The binder covers a patch of the Clostridium protein YjcQ where loops run alongside two helical segments. Three isoleucines give the patch a hydrophobic core, a phenylalanine and a tyrosine extend it, and around them lie glutamates, a glutamine and backbone groups available for hydrogen bonding.

The target sequence is: MNKKELILNILEGLYENSKLLRSGELGIAEELWNEVVAIALQGELIFGAPASRDEYGKVKVDCYKQYIISIKGIEYLEHNKQQ

The starting design, a 69-residue minibinder, is: SLEKVAKYMRYFMRGAKIFSKYESEEDKEEGKQLLRKLGQEFKAHKKKEGIIVTDDEIDKFIDYLMENN

Predicted complex (target, then binder):
């Protein structure tokens, strides 16, 4: 599953179920999950706690904070999930 | 369109319902700040339709929803 597809799944989870899907639920490594959620945050497709970097420079997203899909995110989901 | 506005409003209200039920005031406030960000998007969307929504109206609406869910 490529990064775009992962982003769309994350957006759908927030939009339909108010749930931030975790790495285990998506079947991916946590490092990739952190990267993908951070991309969604940077693009303002979701709102929530900003991503940070650990001591190794790896992106970290706090999964215990609150996240919601933005209107931009809803529009992105609708335009891209209908392919 | 009217269908899109209703959809975004339902999503906004669903978020307020969830956030209003958190036990800690810190968690509720975190949720309200997210709703304010969503409210800014909604304000911009309505402006493109020629409808002006003020920040004060958004804040009062959020507070109302958080207190009455």
């Amino acid at each position: 599953m490529n990064k775009k597809e992962l982003i769309l799944n994350i957006l759908e989870g927030l939009y339909e179920n108010s749930k931030l899907l975790r790495s285990g639920e998506l079947g991916i490594a946590e490092e990739l999950w952190n990267e993908v959620v951070a991309i969604a945050l940077q693009g303002e497709l979701i709102f929530g706690a900003p991503a940070s970097r650990d001591e190794y420079g790896k992106v970290k997203v706090d999964c215990y904070k609150q996240y919601i899909i933005s209107i931009k995110g809803i529009e992105y989901l609708e335009h891209n999930k209908q392919q | 369109s009217l269908e899109k506005v209703a959809k975004y409003m339902r999503y906004f209200m669903r978020g307020a319902k969830i956030f209003s039920k958190y036990e800690s005031e810190e968690d509720k406030e975190e949720g309200k700040q997210l709703l304010r960000k969503l409210g800014q998007e909604f304000k911009a969307h309505k402006k493109k339709e020629g409808i002006i929504v003020t920040d004060d109206e958004i804040d009062k609406f959020i507070d109302y929803l958080m207190e009455n869910n």

No experiment stands behind the structures or binding outcomes here; all are computed predictions.

The binder meets this surface with two helices. On the first, Y8 and Y11 between them cover the target's I68, I69, I71 and I74, K7 pairs with target E78, and R14 hydrogen bonds to the stretch from target Y15 to S18. On the second, L34, L38 and E41 follow the target from Q66 to K72, with L34, K37 and E41 also resting against target F47. Each variant is made from the best design so far, the working design, and ranked against it.

The first variant carries R14L, and predicted binding is much weaker. The arginine hydrogen bonds to the target's S18 and to the backbone of its Y15 and E16, whereas leucine only grazes these residues. A shorter side chain with no donors probably has little to offer such a polar edge.

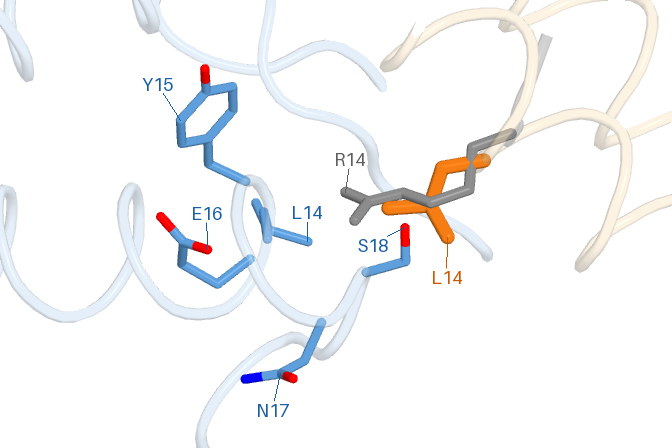
R14L beside target Y15, E16 and S18, with the old side chain in gray, the new one in orange and target residues in blue. Here and below, any dashes link polar atoms that lie close in one sampled model; the text follows the consensus of the predictions, so the two can differ.

F19L with E41Y also weakens predicted binding greatly. In the working design, F19 lies against target Q66 and I68, while E41 contacts target F47, S70 and I71 and hydrogen bonds to the backbone of I71 and K72. The variant cannot be placed reliably on the target, so its contacts are unknown, and either mutation could be responsible.

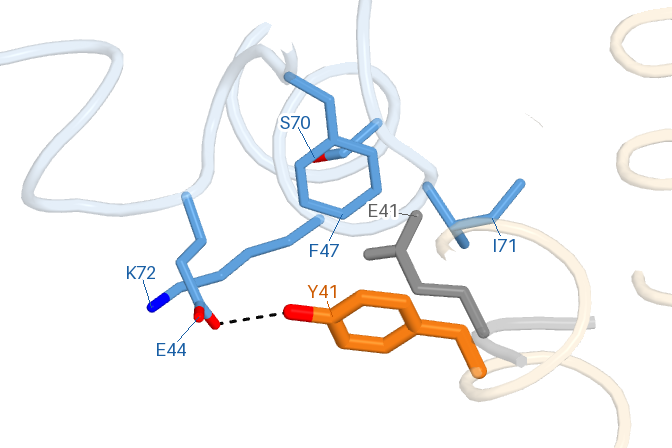
E41Y with target E44, F47, S70, I71 and K72.

Pairing E30N with L34E gives far weaker predicted binding. Binder E30 ordinarily hydrogen bonds to target Q66, and L34 sits among target F47, Q66, Y67 and I68. No dependable bound arrangement emerges for the variant. Putting a carboxylate in the leucine's largely nonpolar site is a plausible cost, though the shortening at position 30 may contribute.

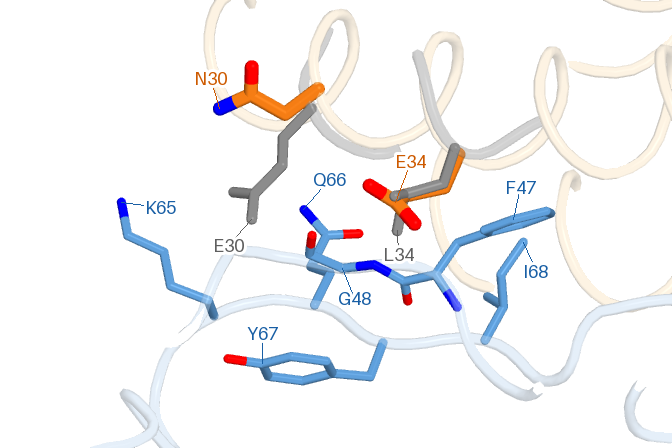
L34E and E30N, overlaid on the earlier design's pose, with target F47, Q66, Y67 and I68.

With L34V and L35P, predicted binding again falls steeply. Valine has less reach than L34, and proline replaces a leucine that only brushes target I68. The variant's position on the target is uncertain, but proline lacks the amide hydrogen a helix needs, so it may disturb the binder's second helix.

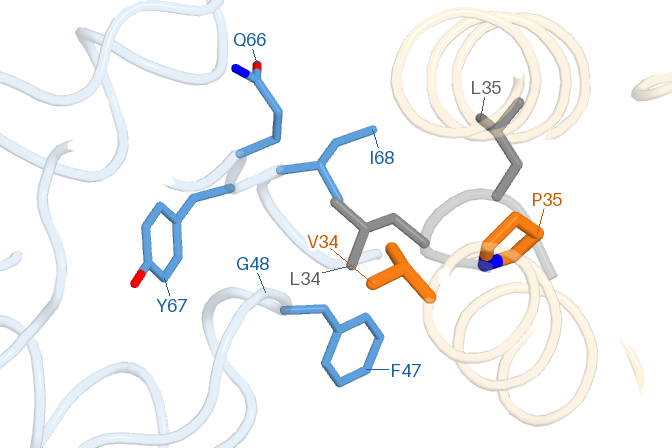
L34V and L35P with target F47, Q66, Y67 and I68.

L38V leaves predicted binding about the same. Leucine contacts target S70 and I71; valine keeps I71 and trades S70 for F47 and I68. A smaller hydrophobic residue seems acceptable here but brings no advantage, and the starting sequence remains the working design.

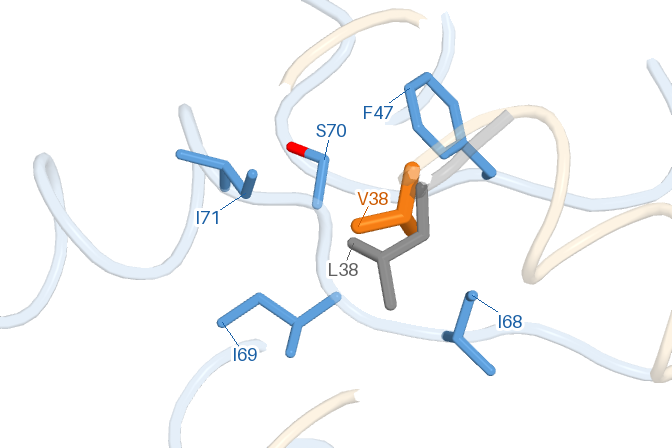
L38V with target F47, I68, S70 and I71.

The combination of G15M and Y22D makes predicted binding much stronger. Binder G15 has no steady contact, and methionine reaches the target's S18 and I68 only lightly. Binder Y22 rests on target Q66, which the aspartate scarcely meets. These contacts do not explain so large a gain. Replacing a flexible glycine may stabilize the first helix, but neither mutation is tested alone. Both are carried into the working design.

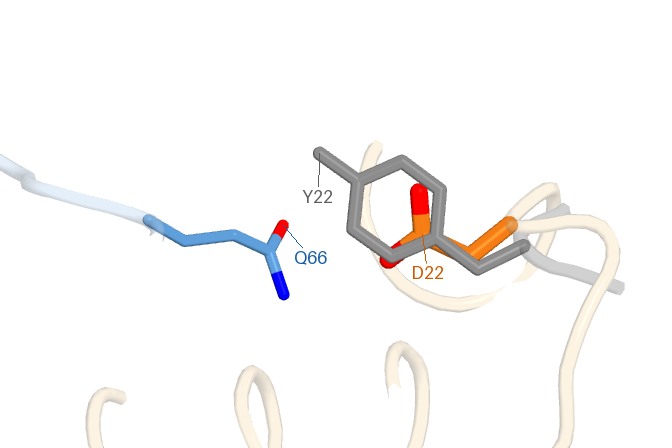
Y22D beside target Q66.

On this background, E41Q weakens predicted binding. Glutamine keeps the hydrogen bonds to the target backbone at I71 and K72 and the packing against F47 and I71, losing only the S70 contact. Those backbone groups lie at the start of a target helix, where a negative charge is generally favorable, so a neutral amide may be a poorer partner in this design.

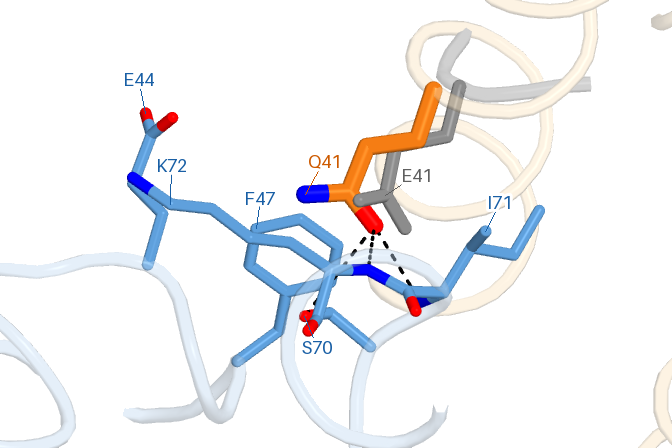
E41Q with target F47, S70, I71 and K72.

Predicted binding is essentially unchanged by L34F. The ring contacts the target's F47, Q66 and I68, as leucine does, and adds G48. Meanwhile binder F19 loses its packing on target Q66 and I68, so the extra bulk may simply redistribute contact along the loop. The working design keeps L34.

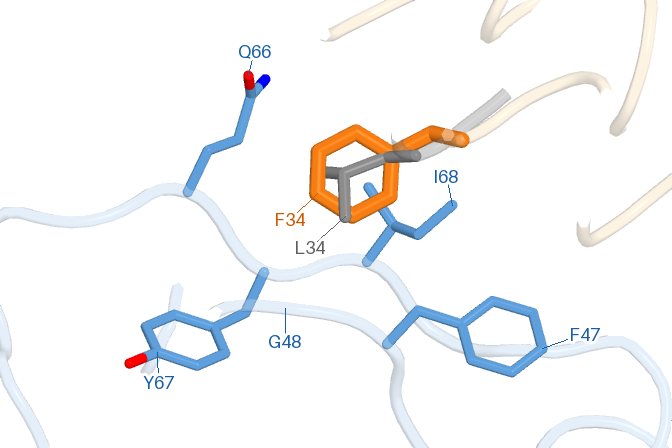
L34F with target F47, G48, Q66 and I68.

Y11N and Q40M together make little difference to predicted binding. Binder Y11 lies against target Y15, I69 and I74 and hydrogen bonds to the I69 backbone; asparagine retains only the I74 contact. Position 40 has no steady contact either way. New contacts from the binder's K7, Y8 and R14 may compensate for the missing ring. Neither mutation is kept.

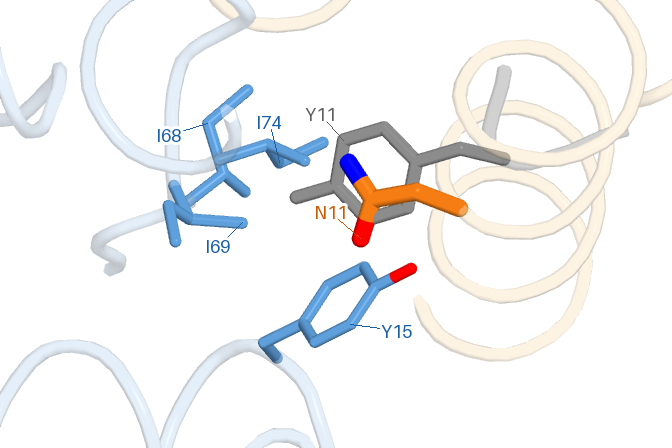
Y11N with target Y15, I68, I69 and I74.

M15Q with H45P gives a variant predicted to bind much more weakly. Glutamine gains a hydrogen bond to target S18, while proline gives up the histidine's packing on target I71. A proline within the second helix is a reasonable suspect, although its effect cannot be separated from the loss of methionine.

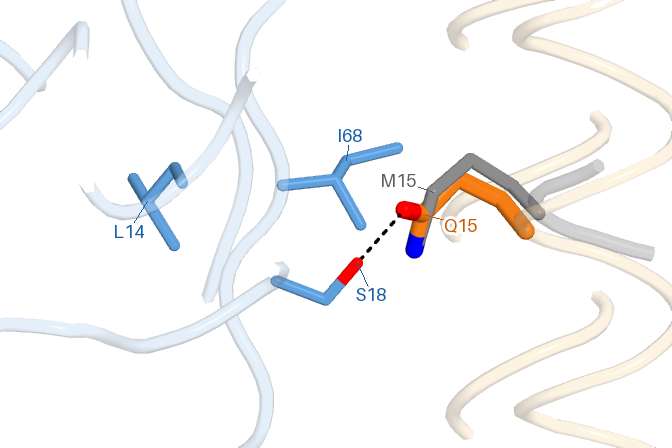
M15Q with target L14, S18 and I68.

L38Y strengthens predicted binding. Tyrosine preserves the leucine's contacts with target I68, S70 and I71 and extends to I74. Binder K7 also gains packing on target Y15 and I74 and a salt bridge to E75. The ring probably covers the hydrophobic core more fully than either leucine or valine, neither of which reaches I74. Y38 joins M15 and D22 in the working design.

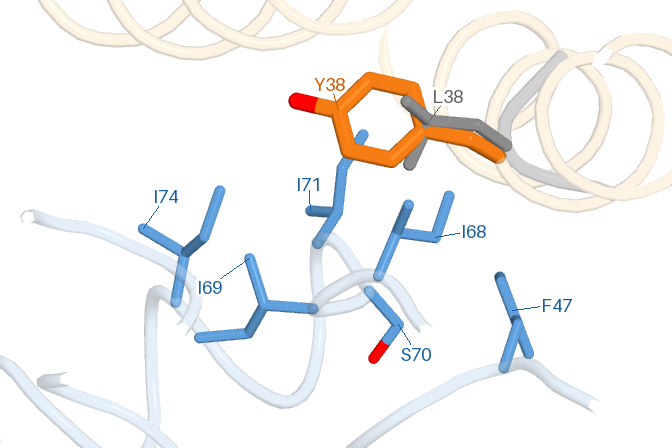
L38Y with target I68, S70, I71 and I74.

When K37M accompanies E41Q, predicted binding holds roughly level. Methionine lies on target F47 as the lysine does, and glutamine again loses target S70 while keeping both backbone hydrogen bonds. Since E41Q alone is unfavorable in the earlier background, either M37 or the presence of Y38 may offset its cost. The pair is not carried forward.

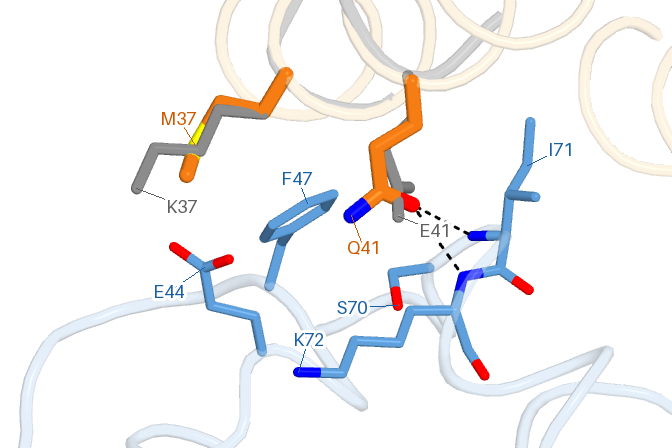
E41Q and K37M with target F47, S70, I71 and K72.

K4H plus Y11P lowers predicted binding strength. Histidine loses the salt bridge from binder K4 to target E75. Proline still meets the target's isoleucines, but lacks the tyrosine's contact with Y15 and its hydrogen bond to the I69 backbone. Because the asparagine variant tolerates those same losses at position 11, strain in the first helix or the missing charge pair seems a likelier cause.

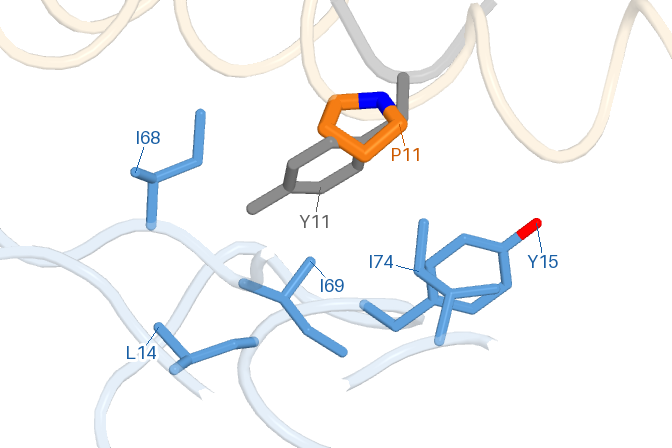
Y11P with target Y15, I68, I69 and I74.

For Y11V with E41N, predicted binding is far weaker. Valine keeps the tyrosine's packing partners without its hydrogen bond. Asparagine, one carbon shorter than glutamate, holds the target backbone at I71 but loses the K72 bond and the S70 contact, and binder K7 loses contacts too. Given the tolerance of Y11N, short reach at position 41 may be the larger problem, although valine is also a poor helix former.

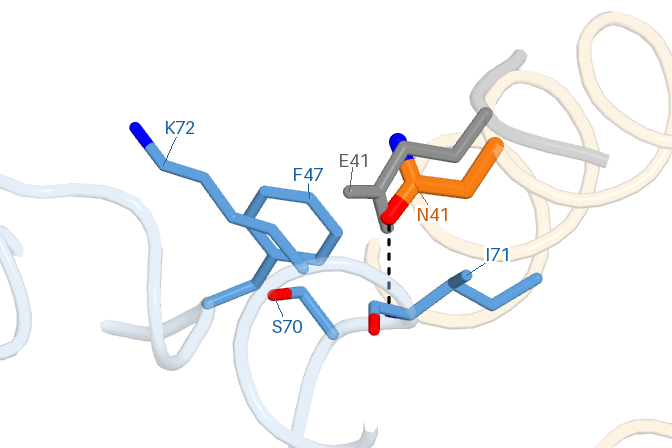
E41N with target F47, S70, I71 and K72.

Y8W and D27L produce no appreciable shift in predicted binding. Tryptophan reproduces the tyrosine's packing on target I71, I74 and E75, and it too hydrogen bonds to E75. Binder position 27 bonds to target Q66 through its own backbone, which presumably explains why leucine can do the same job. The working design stays as it is.

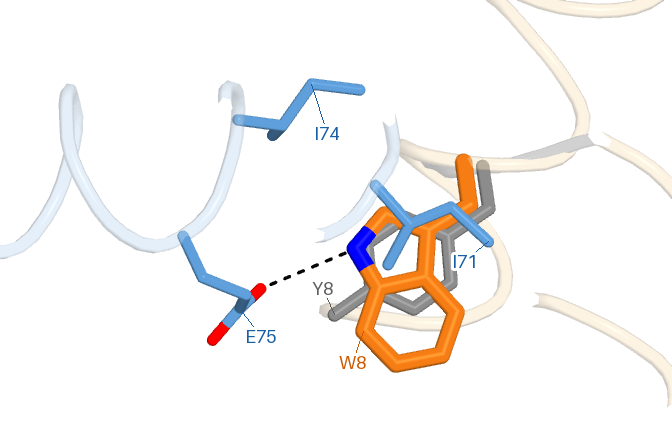
Y8W with target I71, I74 and E75.

Combining Y38W with E41S results in weaker predicted binding. Tryptophan keeps target I68 and I71, exchanges S70 and I74 for F47, and adds a hydrogen bond to the I69 backbone. Serine touches only target F47, with neither of the glutamate's backbone bonds. That loss fits a need for reach at position 41, but leaves the effect of W38 itself unresolved.

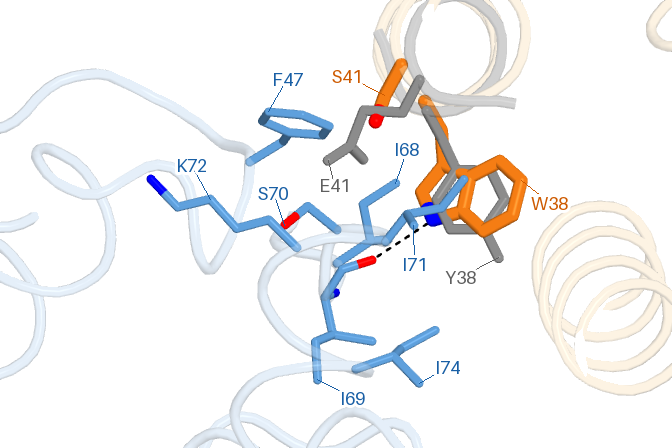
Y38W and E41S with target F47, I68, I69, I71 and K72.

Y11F is predicted to bind about as strongly as the working design. Phenylalanine keeps the packing on target Y15, I68 and I69 and adds I74, while the hydrogen bond to the I69 backbone disappears with the hydroxyl. That bond therefore appears dispensable, though with nothing gained overall the tyrosine stays.

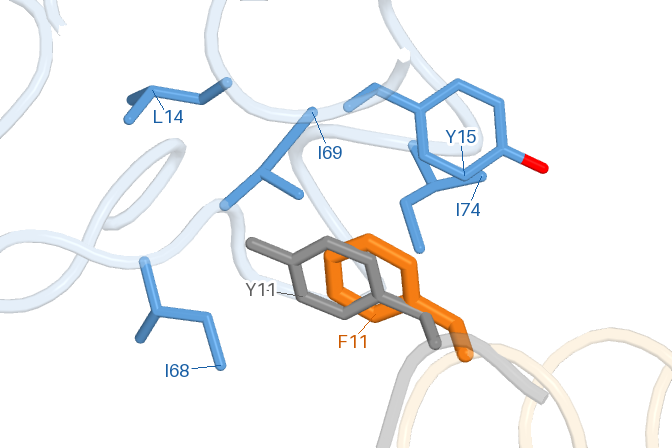
Y11F with target Y15, I68, I69 and I74.

With Y8F and E41R, predicted binding weakens. Phenylalanine packs as Y8 does but cannot hydrogen bond to target E75, and the binder's K4 and K7 lose their salt bridges to that residue. Arginine pairs with target E44 and still touches I71, but gives up F47, S70 and the backbone bonds to I71 and K72. The new salt bridge apparently does not repay the combined losses.

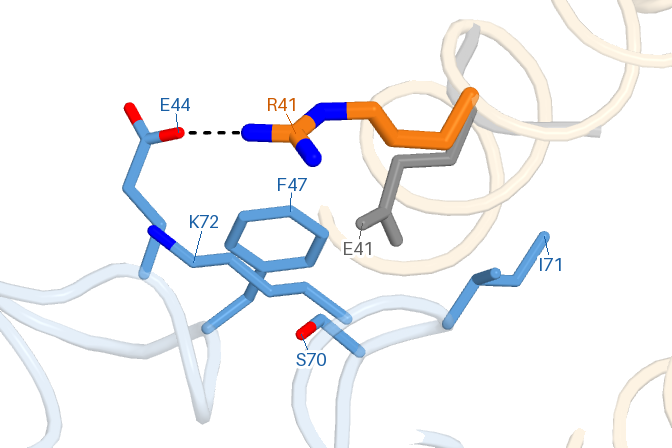
E41R with target E44, F47, S70, I71 and K72.

Y8W on its own leaves predicted binding much as it is. The indole again lies on target I71, I74 and E75 and hydrogen bonds to E75, suggesting that either aromatic donor suits the site. Binder K7 loses its contacts with target Y15, I74 and E75 at no evident net cost. The mutation is not adopted.

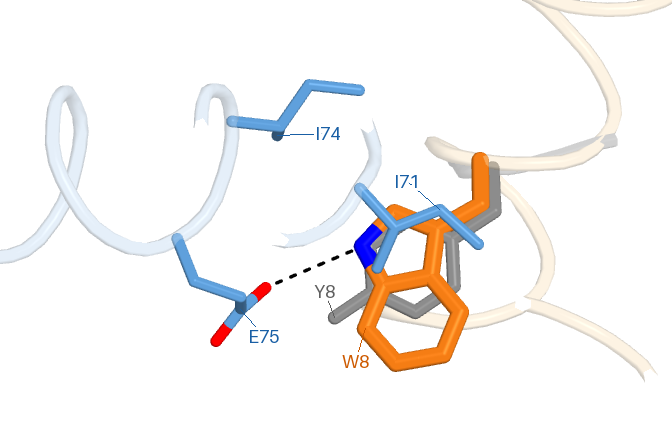
Y8W beside target I71, I74 and E75.

The best design of the series carries G15M, Y22D and L38Y, and its predicted binding is much stronger than that of the start, with a confidently modelled interface. Its sequence is: SLEKVAKYMRYFMRMAKIFSKDESEEDKEEGKQLLRKYGQEFKAHKKKEGIIVTDDEIDKFIDYLMENN

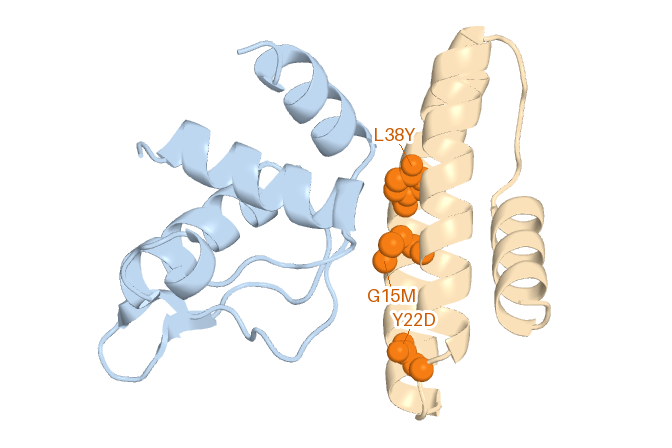
The whole final complex, with the target in pale blue, the binder in pale orange and the side chains that differ from the start as orange spheres.

The predictions favor a binder that covers the target's isoleucines with large nonpolar side chains and satisfies the backbone groups beside them. At binder position 38, tyrosine does better than leucine and spans target I68 to I74. Position 8 accepts tyrosine or tryptophan, each covering target I71 and I74 while donating a hydrogen bond to E75. Position 34 accepts leucine or phenylalanine against target F47 and I68. Position 11 is more forgiving than its contacts suggest, and its hydroxyl is optional. M15 and D22 are favored as a pair, with the methionine settling on target I68 in the final model, though their separate contributions are unknown.

Among the binder's polar residues, the predictions favor arginine at 14, donating to the target backbone at Y15, and glutamate at 41, long enough to accept hydrogen bonds from the target backbone at both I71 and K72. Glutamine at 41 breaks even only alongside M37 and Y38, and every variant with another residue there is predicted to bind more weakly, although each carries a second mutation. Leucine at 14 is the clearest thing to avoid. On the less direct evidence of paired mutations, the predictions also argue against a negative charge at 34 and against proline within either binding helix.